# Designing a minibinder for a DUF2799 domain-containing protein

The binder covers a mixed surface of helices and loops on a DUF2799 domain-containing protein from a Pseudomonadota bacterium. A hydrophobic patch lies between arginines and aspartates, near a proline-containing stretch.

Target sequence: MKILTLMLTVLILAGCGESEEERNRRDQRQTAACQATDWWALGFEDGVKGLRADQFGKYRRECAPYGVTANIGDYLDGRDDGLVDYCRPQNGYRLGVGGNRYANVCPPDLERPFLDAHKDGAGLRERRAAVDKAENRLSQAKKRANSLERTIADKSTAMISPGTSMEGRINLGVEIKQLTQEKVDLNRSIPQLEAELNEARRELDDYQASIAGRYSS

Starting minibinder, 91 residues: DDEEKEELAENLREAFEEFFEKHGLEFDDDTFSDFEIFYEILARAGKKSDDPKAVFKYVLKSFGLDGFAEGLDDDDFDFEDLKALYKAFKR

Here is the predicted structure of the unmutated complex.
């Protein structure tokens, strides 16, 4: 019997369901993990992430089968402290720039400065998106114009080929006329697309200047 | 007593369900399935304020739902039952 076949047979048998011994070792690891949990630190981590308080219900359900009572008071104390970090204006700005929604979890005394910063960050994101849109429109117009130039050249060559029928030459002529008009229209639009891009870049630069230094650490 | 707290808690669960349904909100059944976390948050809010609307907003904020507390009046939610419950936990 080959070593590979024997190893495959062993792997299949070991992979068929969880043995009682494997389940007991897993349960011992899970019990120890629940017993060692620092509920304040877990709450703090969740608060820094701006997670809802009902995250505790998941932890309680995970540890209840192993006879471990999760400490709700420590968890909520830690979460309250972690929310101070989440609700800092610098984080509000970062989330606004990233397009992340506000989780609606900040206490009233922290909320207004956070929301103002989030709005400023969203303003930067909006202006960056406007630049990206204008860049893509210009790039696609130039790319299409270049593609049309090649396609027109190829069809013009085919039109004069000895193997091309009269009907084929008429059809190619119609296609060349249509593609040439599209190319003209694209080339006419390119200066306006360039102007729109330059305006979007200026608006982004002006906005960045208007908020400069407001959220730097 | 524990039986009175349980009845108040069930009434409030129903009131929250009605509130979310009335406003066409997606209700996450797991949000309030753990009444222990809900009661602890309610008790903490009741220590900070005796105004049931402020307590209601604090509870909703802990679950990221505070935007639905703006402009509420007594017809929108059962604030008397809410007040009774968090006062029962202050002891």
């Amino acid at each position: 019997m080959k070593i590979l076949t024997l190893m495959l047979t062993v792997l299949i048998l070991a992979g068929c369901g969880e043995s009682e011994e494997e389940r007991n070792r897993r349960d011992q690891r899970q019990t120890a993990a629940c017993q060692a949990t620092d509920w304040w630190a877990l709450g703090f981590e969740d608060g820094v992430k701006g997670l809802r308080a009902d995250q505790f219900g998941k932890y309680r359900r995970e540890c209840a089968p192993y006879g471990v009572t999760a400490n709700i008071g420590d968890y909520l104390d830690g979460r309250d402290d972690g929310l101070v970090d989440y609700c800092r204006p610098q984080n509000g700005y970062r989330l606004g720039v990233g397009g992340n929604r506000y989780a609606n979890v900040c206490p009233p005394d922290l909320e207004r400065p956070f929301l103002d910063a989030h709005k400023d960050g969203a303003g930067l994101r909006e202006r960056r998106a406007a630049v990206d849109k204008a860049e893509n429109r210009l790039s696609q117009a130039k790319k299409r114009a270049n593609s049309l130039e090649r396609t027109i050249a190829d069809k013009s060559t085919a039109m004069i080929s000895p193997g091309t029928s009269m009907e084929g030459r008429i059809n190619l002529g119609v296609e060349i006329k249509q593609l040439t008009q599209e190319k003209v229209d694209l080339n006419r639009s390119i200066p306006q697309l360039e102007a729109e891009l330059n305006e979007a870049r200026r608006e982004l630069d002006d906005y960045q200047a208007s908020i400069a230094g407001r959220y730097s650490s | 007593d524990d039986e009175e707290k349980e009845e108040l808690a069930e009434n409030l669960r129903e009131a929250f369900e009605e509130f979310f349904e009335k406003h066409g909100l997606e209700f996450d059944d797991d949000t309030f399935s753990d009444f222990e976390i809900f009661y602890e948050i309610l008790a903490r809010a009741g220590k900070k304020s005796d105004d049931p609307k402020a307590v209601f907003k604090y509870v909703l904020k802990s679950f990221g739902l505070d935007g639905f507390a703006e402009g509420l009046d007594d017809d929108d939610f059962d604030f008397e039952d809410l007040k009774a419950l968090y006062k029962a936990f202050k002891r």

All structures and binding outcomes here come from computation, not experiment. Each candidate is made from the running best, and its substitutions carry forward only if it takes over that role. Substituted residues are always the binder's, and their contact partners are the target's.

## The hydrophobic patch and its rim

The first candidate puts proline in place of Thr31, asparagine in place of Ile37, leucine in place of Tyr58 and threonine in place of Ser62. Thr31 hydrogen-bonds to Arg52, Ile37 covers Phe56, Ile72 and Leu76, Tyr58 grazes Asp80, and Ser62's backbone bonds to Ala53 and Arg79. Computed binding goes down sharply. No reliable complex emerges; proline may disturb helix 2, or threonine may crowd the backbone pairing.

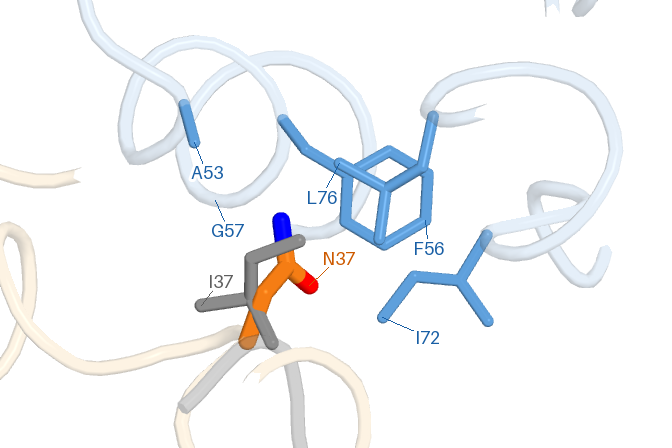
Asparagine in place of Ile37, overlaid on the earlier pose, with the old side chain gray, the new orange, and target residues including Phe56, Ile72 and Leu76 blue. Here and below, any dashes link polar atoms that lie close in one sampled model; the discussion ignores those that don't recur across predictions.

Next come phenylalanine in place of Arg44 and aspartate in place of Gly67. Arg44, on helix 2, bonds to Gly73's backbone, rests on Leu76 and forms salt bridges with Asp77 and Asp80; Gly67 has no lasting partner. This candidate ranks worse and cannot be placed confidently, plausibly because phenylalanine cannot pair with the aspartates.

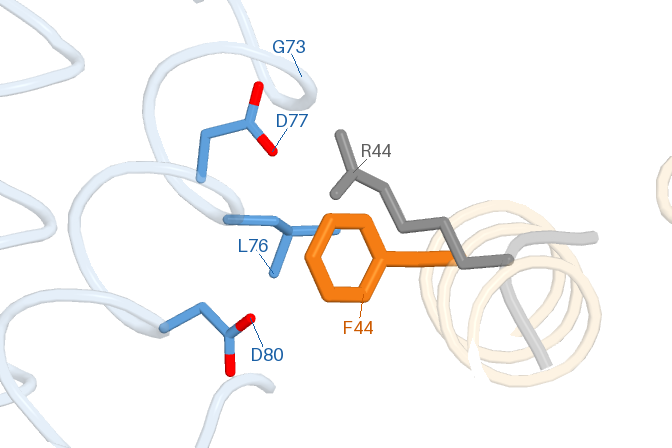
Phenylalanine in place of Arg44, near target Leu76, Asp77 and Asp80.

Valine in place of both Glu40 and Ile41 accompanies asparagine in place of Phe63. Glu40 and Ile41 lie against Leu76, Glu40 also meets Ile72, and Phe63 contacts Arg52 and Asp54. The result is a poorer predicted binder with an uncertain pose. Shorter side chains may leave this surface uncovered.

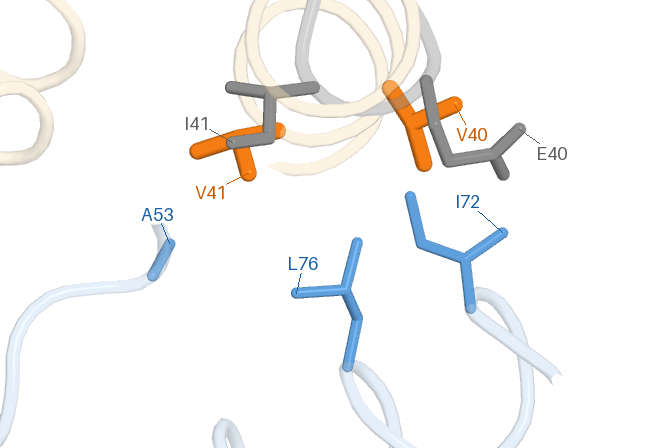
Valine in place of Glu40 and Ile41, near target Ile72 and Leu76.

## Around target Ala53 and Asn104

Leucine goes in place of Phe63, Gly64 and Asp66, where helix 3 turns into helix 4. Phe63 leans on Asp54, Gly64 skims Arg52 and Ala103 through Val105, and Asp66 touches Asn104 near the like-charged Glu111. By the model, this candidate is far less likely to bind. No dependable pose results; the turn may need glycine's flexibility.

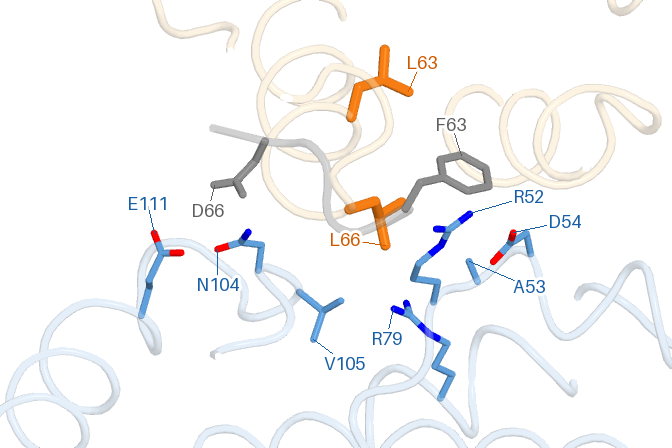
Leucine in place of Phe63 and Asp66, overlaid on the earlier pose near target Asp54 and Asn104.

Another candidate has tryptophan in place of Thr31, arginine in place of Lys61 and asparagine in place of Ser62. Thr31 bonds to Arg52, Lys61 to Cys106 and Glu111, and Ser62 to Ala53 and Arg79. It ranks better and becomes the running best.

The pose shifts, bringing binder Ser49 and Ala54 against Pro108 and separating binder Asp34 from Arg60. Trp31 finds no steady partner. Binder Arg61 keeps the Glu111 salt bridge and hydrogen-bonds to Asn104, while Asn62 bonds to Arg79 and Ala53's backbone. An amide both donates and accepts hydrogen bonds, which may suit this spot, though no substitution is isolated.

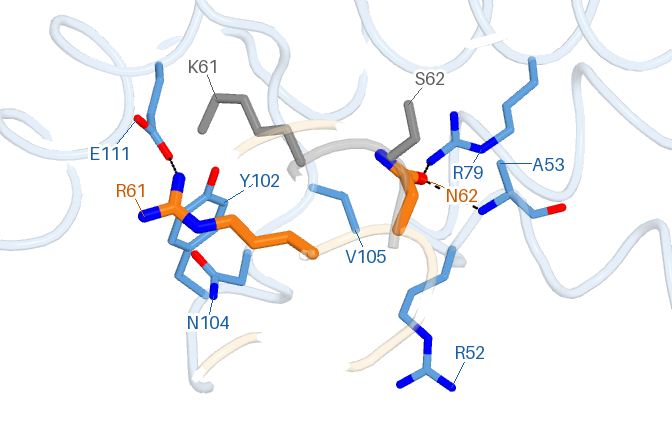
Arginine in place of Lys61 and asparagine in place of Ser62, near target Ala53, Arg79, Asn104 and Glu111.

## The charged flanks and the proline stretch

Glutamate in place of Ser33 joins phenylalanine in place of Arg44 and arginine in place of Lys57. Ser33 brushes Arg60, Arg44 holds Leu76, Asp77 and Asp80, and Lys57 makes no stable contact. The combination is expected to reduce affinity greatly. Its pose is unresolved, and the loss of Arg44's charge is again a suspect.

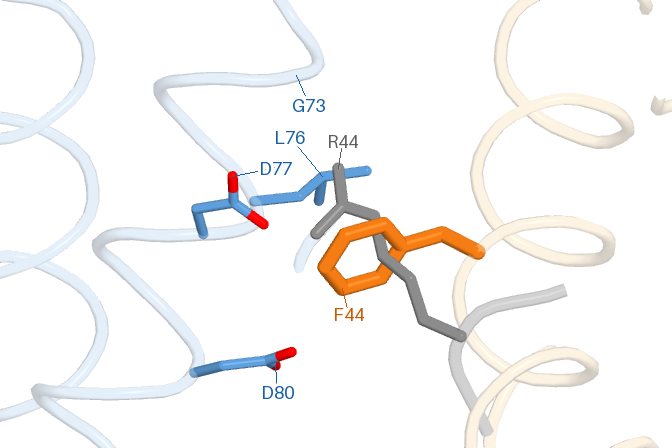
Phenylalanine in place of Arg44, beside target Gly73, Leu76, Asp77 and Asp80.

Aspartate in place of Ile37, which now covers Ala53, Phe56 and Ile72, comes with phenylalanine in place of Ser49, a loop residue against Pro108. Computed binding is about unchanged, so the running best stays. Asp37 still touches Phe56 and Ile72 and pairs with Arg60, while Phe49 spreads across Pro107, Pro108 and Asp109. Losses elsewhere, including binder Glu36's salt bridge to Arg60, may offset these gains.

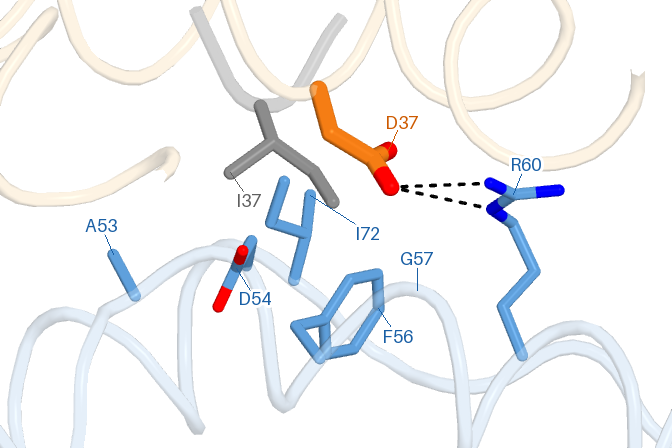
Aspartate in place of Ile37, near target Phe56, Arg60 and Ile72.

Serine in place of both Asp34 and Asp66 is combined with aspartate in place of Tyr58 and asparagine in place of Phe63. Asp34 pairs with target Arg61, Asp66 bonds to Asn104, and Phe63 meets Asp54. Tyr58 now bonds to Arg79 and lies along Val105 through Pro108. This candidate ranks far worse, with no trustworthy pose. Removing both aromatic rings probably strips packing from helix 3.

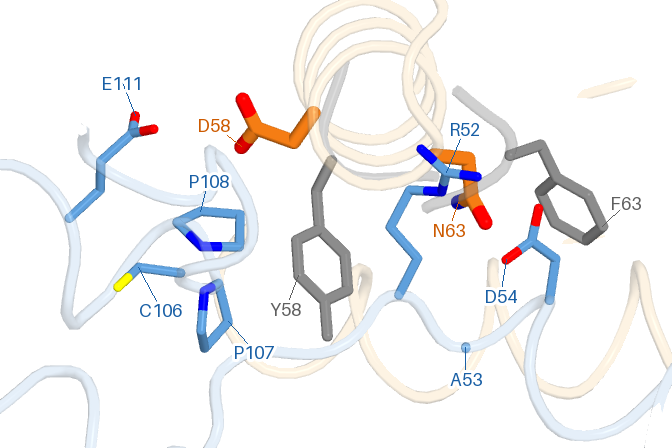
Aspartate in place of Tyr58 and asparagine in place of Phe63, overlaid on the earlier pose near target Asp54 and Pro107.

Aspartate in place of Ile37 and phenylalanine in place of Ser49 return, alongside glutamate in place of Ser33 and leucine in place of Ile41. Beforehand, Ile37 covers Ala53, Phe56 and Ile72, Ser49 meets Pro108, Ser33 grazes Arg60 and Ile41 touches Ala53. This is a better predicted binder and the new running best.

Glu33 forms a salt bridge with target Arg61, binder Asp34 and Asp37 pair with Arg60, Leu41 rests on Leu76, and Phe49 covers the prolines. Binder Arg44 loses Asp80. Since Asp37 and Phe49 together were neutral, the gain likely depends on Glu33, Leu41 or both.

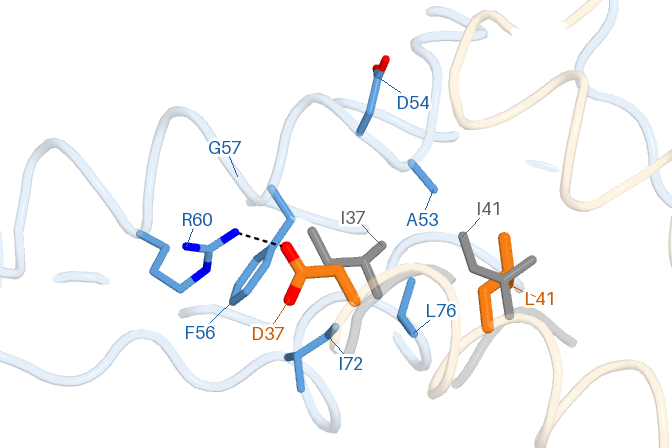
Aspartate in place of Ile37 and leucine in place of Ile41, near target Phe56, Arg60 and Leu76.

## Polar contacts across the site

Glutamine in place of Asp30, serine in place of Arg44 and methionine in place of Asn62 come together. Asp30 hardly reaches target Arg61, Arg44 engages Gly73, Leu76 and Asp77, and Asn62 hydrogen-bonds to Ala53, Asp54, Val105 and Arg79. Computed binding drops steeply, leaving no clear pose. Methionine cannot reproduce the amide's bonds, and serine probably falls short of Asp77.

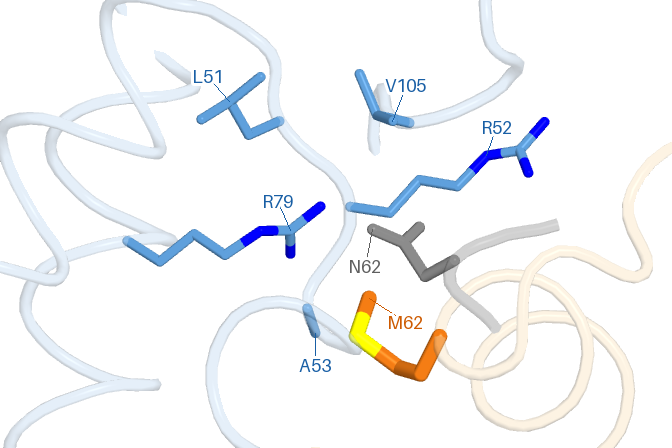
Methionine in place of Asn62, near target Ala53, Arg79 and Val105.

The next candidate carries glutamate in place of Asp37, lysine in place of both Arg44 and Tyr58, and glycine in place of binder Arg61. Asp37 pairs with Arg60, Arg44 with Asp77 and Arg61 with Glu111, while Tyr58 lines Val105 through Pro108. It is a much poorer predicted binder and has no settled placement. Positions 37 and 44 keep their charges, so altered shapes or lost helix 3 contacts may be responsible.

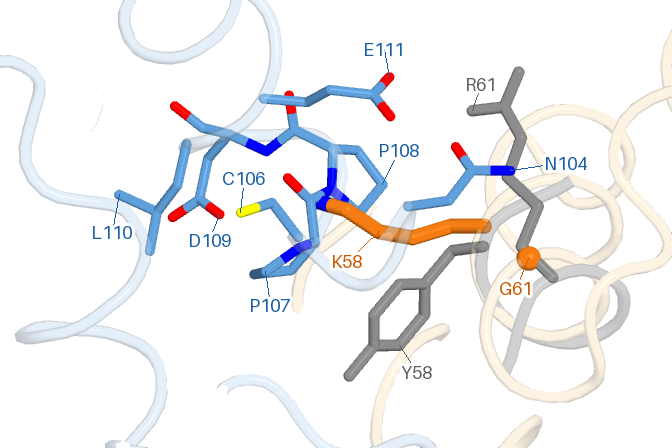
Lysine in place of Tyr58 and glycine in place of binder Arg61, overlaid on the earlier pose near target Pro107 and Glu111.

Lysine in place of Arg44 recurs with glutamine in place of binder Phe56 and glutamate in place of Ala84. Only Arg44 steadily touches the target, at Gly73, Leu76 and Asp77. The candidate ranks far worse, and its contacts are uncertain. Lysine may poorly mimic arginine's broad guanidinium group, or losing Phe56 may loosen the binder's fold.

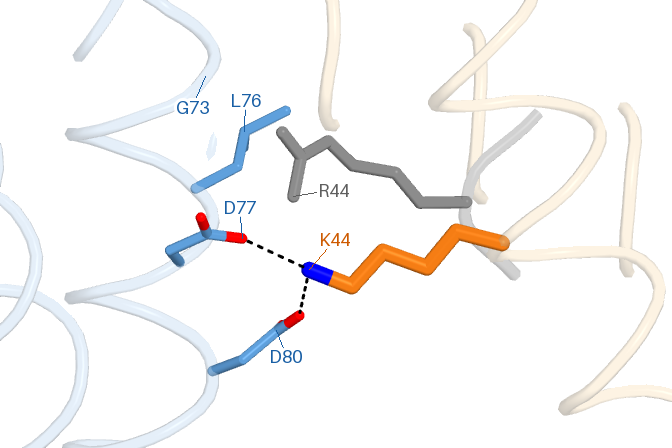
Lysine in place of Arg44, near target Gly73, Leu76 and Asp77.

Isoleucine goes in place of Phe63, which rests on Ala53 and Asp54, and asparagine in place of Asp66, which bonds to Asn104. By the model, this candidate is less likely to bind. Asn66 keeps that bond, but Ile63 only skims Arg52 and Asp54. Binder Asn62 loses some contact with Ala53, and Leu41 leaves Leu76, suggesting that the ring helps seat other interface residues.

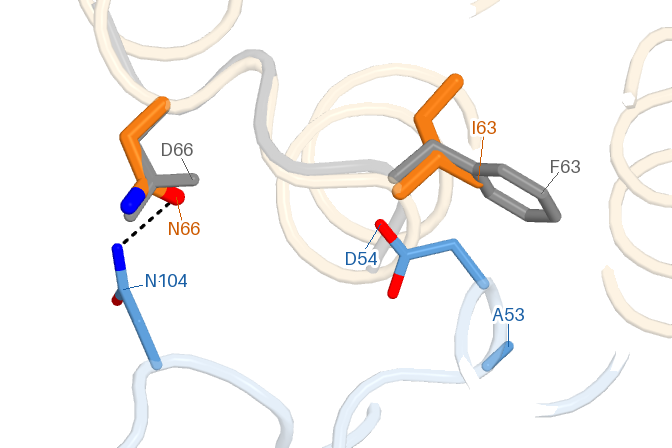
Isoleucine in place of Phe63 and asparagine in place of Asp66, near target Ala53, Asp54 and Asn104.

Serine in place of both Leu41 and Asp66 accompanies phenylalanine in place of Tyr58 and isoleucine in place of Asn62. Leu41 touches Leu76, Asp66 bonds to Asn104, Tyr58 lines the proline stretch, and Asn62 links Ala53, Arg79 and Val105. A large loss of affinity is expected. No pose is reliable; branched, nonpolar isoleucine may disrupt the hydrogen bonding, and serine may expose Leu76.

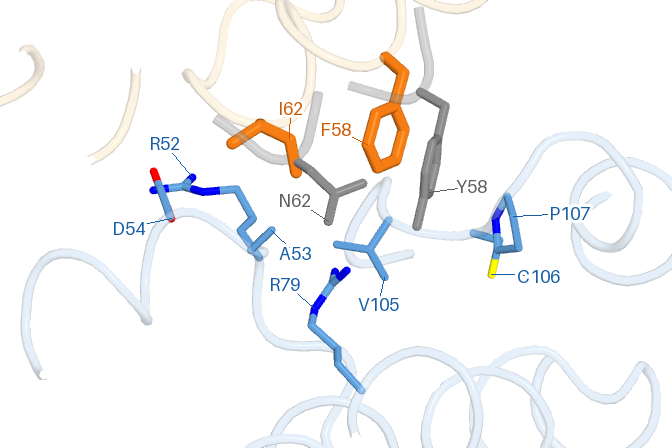
Isoleucine in place of Asn62 and phenylalanine in place of Tyr58, overlaid on the earlier pose near target Ala53, Arg79 and Val105.

Along helix 2, asparagine goes in place of both Glu33 and Asp37, and glycine in place of Glu40. Glu33 and Asp37 pair with target Arg61 and Arg60 respectively, while Glu40 lies across Ile72 and Leu76. Computed binding goes far down, without a convincing complex. Neutral amides forfeit the salt bridges, and glycine may weaken both packing and helix.

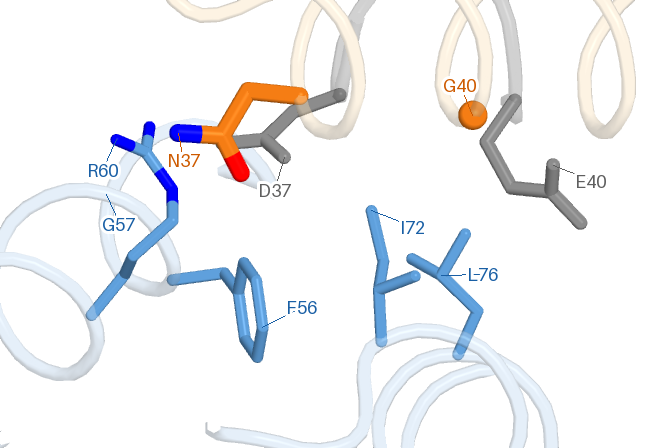
Asparagine in place of Asp37 and glycine in place of Glu40, overlaid on the earlier pose near target Arg60, Ile72 and Leu76.

Glutamine in place of Arg44 comes with leucine in place of binder Arg61 and glutamate in place of Asp66. The arginines pair with Asp77 and Glu111 respectively, and Asp66 bonds to Asn104. This candidate ranks much worse and lacks a defined pose, perhaps because both target acids lose their positive partners.

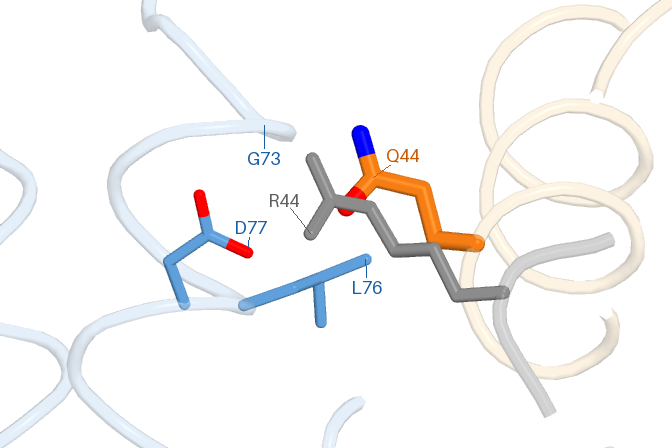
Glutamine in place of Arg44, near target Gly73, Leu76 and Asp77.

Serine in place of Glu33, which contacts target Arg60 and Arg61, is paired with glutamate in place of Asn62, which bonds to Arg79 and nearby target backbone. The model makes binding far less likely and gives no firm pose. Although glutamate could pair with Arg79, it is longer and its side chain cannot donate hydrogen bonds, which may matter alongside Glu33's lost charge.

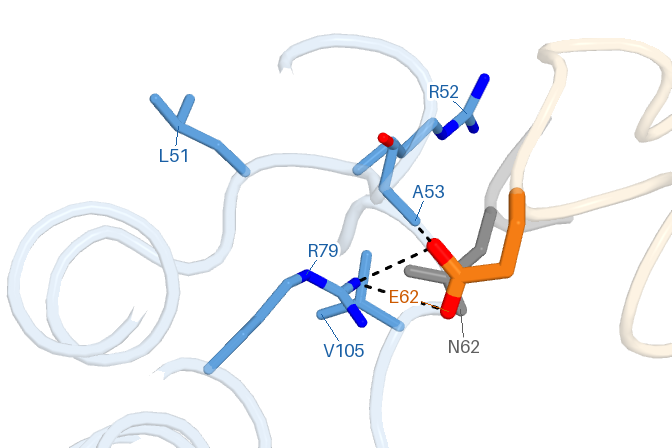
Glutamate in place of Asn62, near target Ala53, Arg79 and Val105.

## Beyond the edge of the interface

Serine goes in place of Gly71 on helix 4, and glutamate in place of Lys87 on helix 5. Neither original residue has a steady target contact. Computed binding goes up, making this the running best. The new residues also lack steady partners, so contacts do not explain the gain.

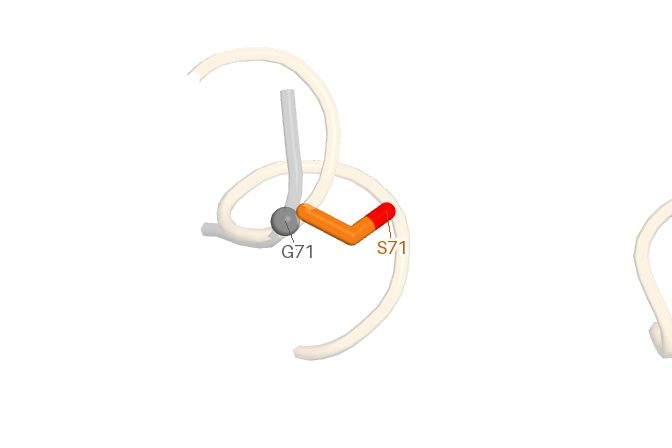
Serine in place of Gly71, with no target residue close enough to draw.

## The whole interface

That candidate is the overall best, ranking far better than the start, with a confidently predicted interface. It carries forward Trp31, Glu33, Asp37, Leu41, Phe49, Arg61, Asn62, Ser71 and Glu87.

Final sequence: DDEEKEELAENLREAFEEFFEKHGLEFDDDWFEDFEDFYELLARAGKKFDDPKAVFKYVLRNFGLDGFAESLDDDDFDFEDLKALYEAFKR

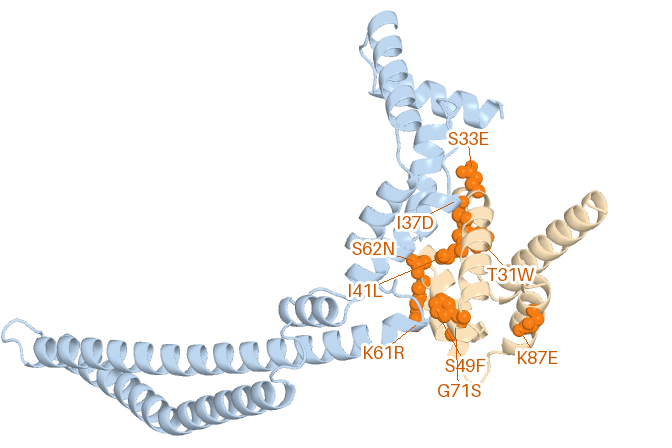
The final complex, with the target pale blue, the binder pale orange and side chains that differ from the start as orange spheres.

On binder helix 2, the predictions favor acids at positions 33, 34 and 37 facing target Arg60 and Arg61. Asp37, Glu40 and Leu41 cover the target's Phe56, Ile72 and Leu76 patch, while positive Arg44 and Lys48 meet Asp77 and Asp80.

Further along the binder, they favor aromatic rings at 49 and 58 against the target's prolines, and at 63 against Ala53 and Asp54. Arginine at 61 reaches Glu111, and a compact amide at 62 bonds to Arg79 and the target backbone.

The predictions argue against replacing binder Arg44, removing the rings at 58 or 63, stripping helix 2 of its acids, or putting branched, hydrophobic or acidic side chains at 62. Every candidate combines substitutions, so these single-position preferences remain inferences.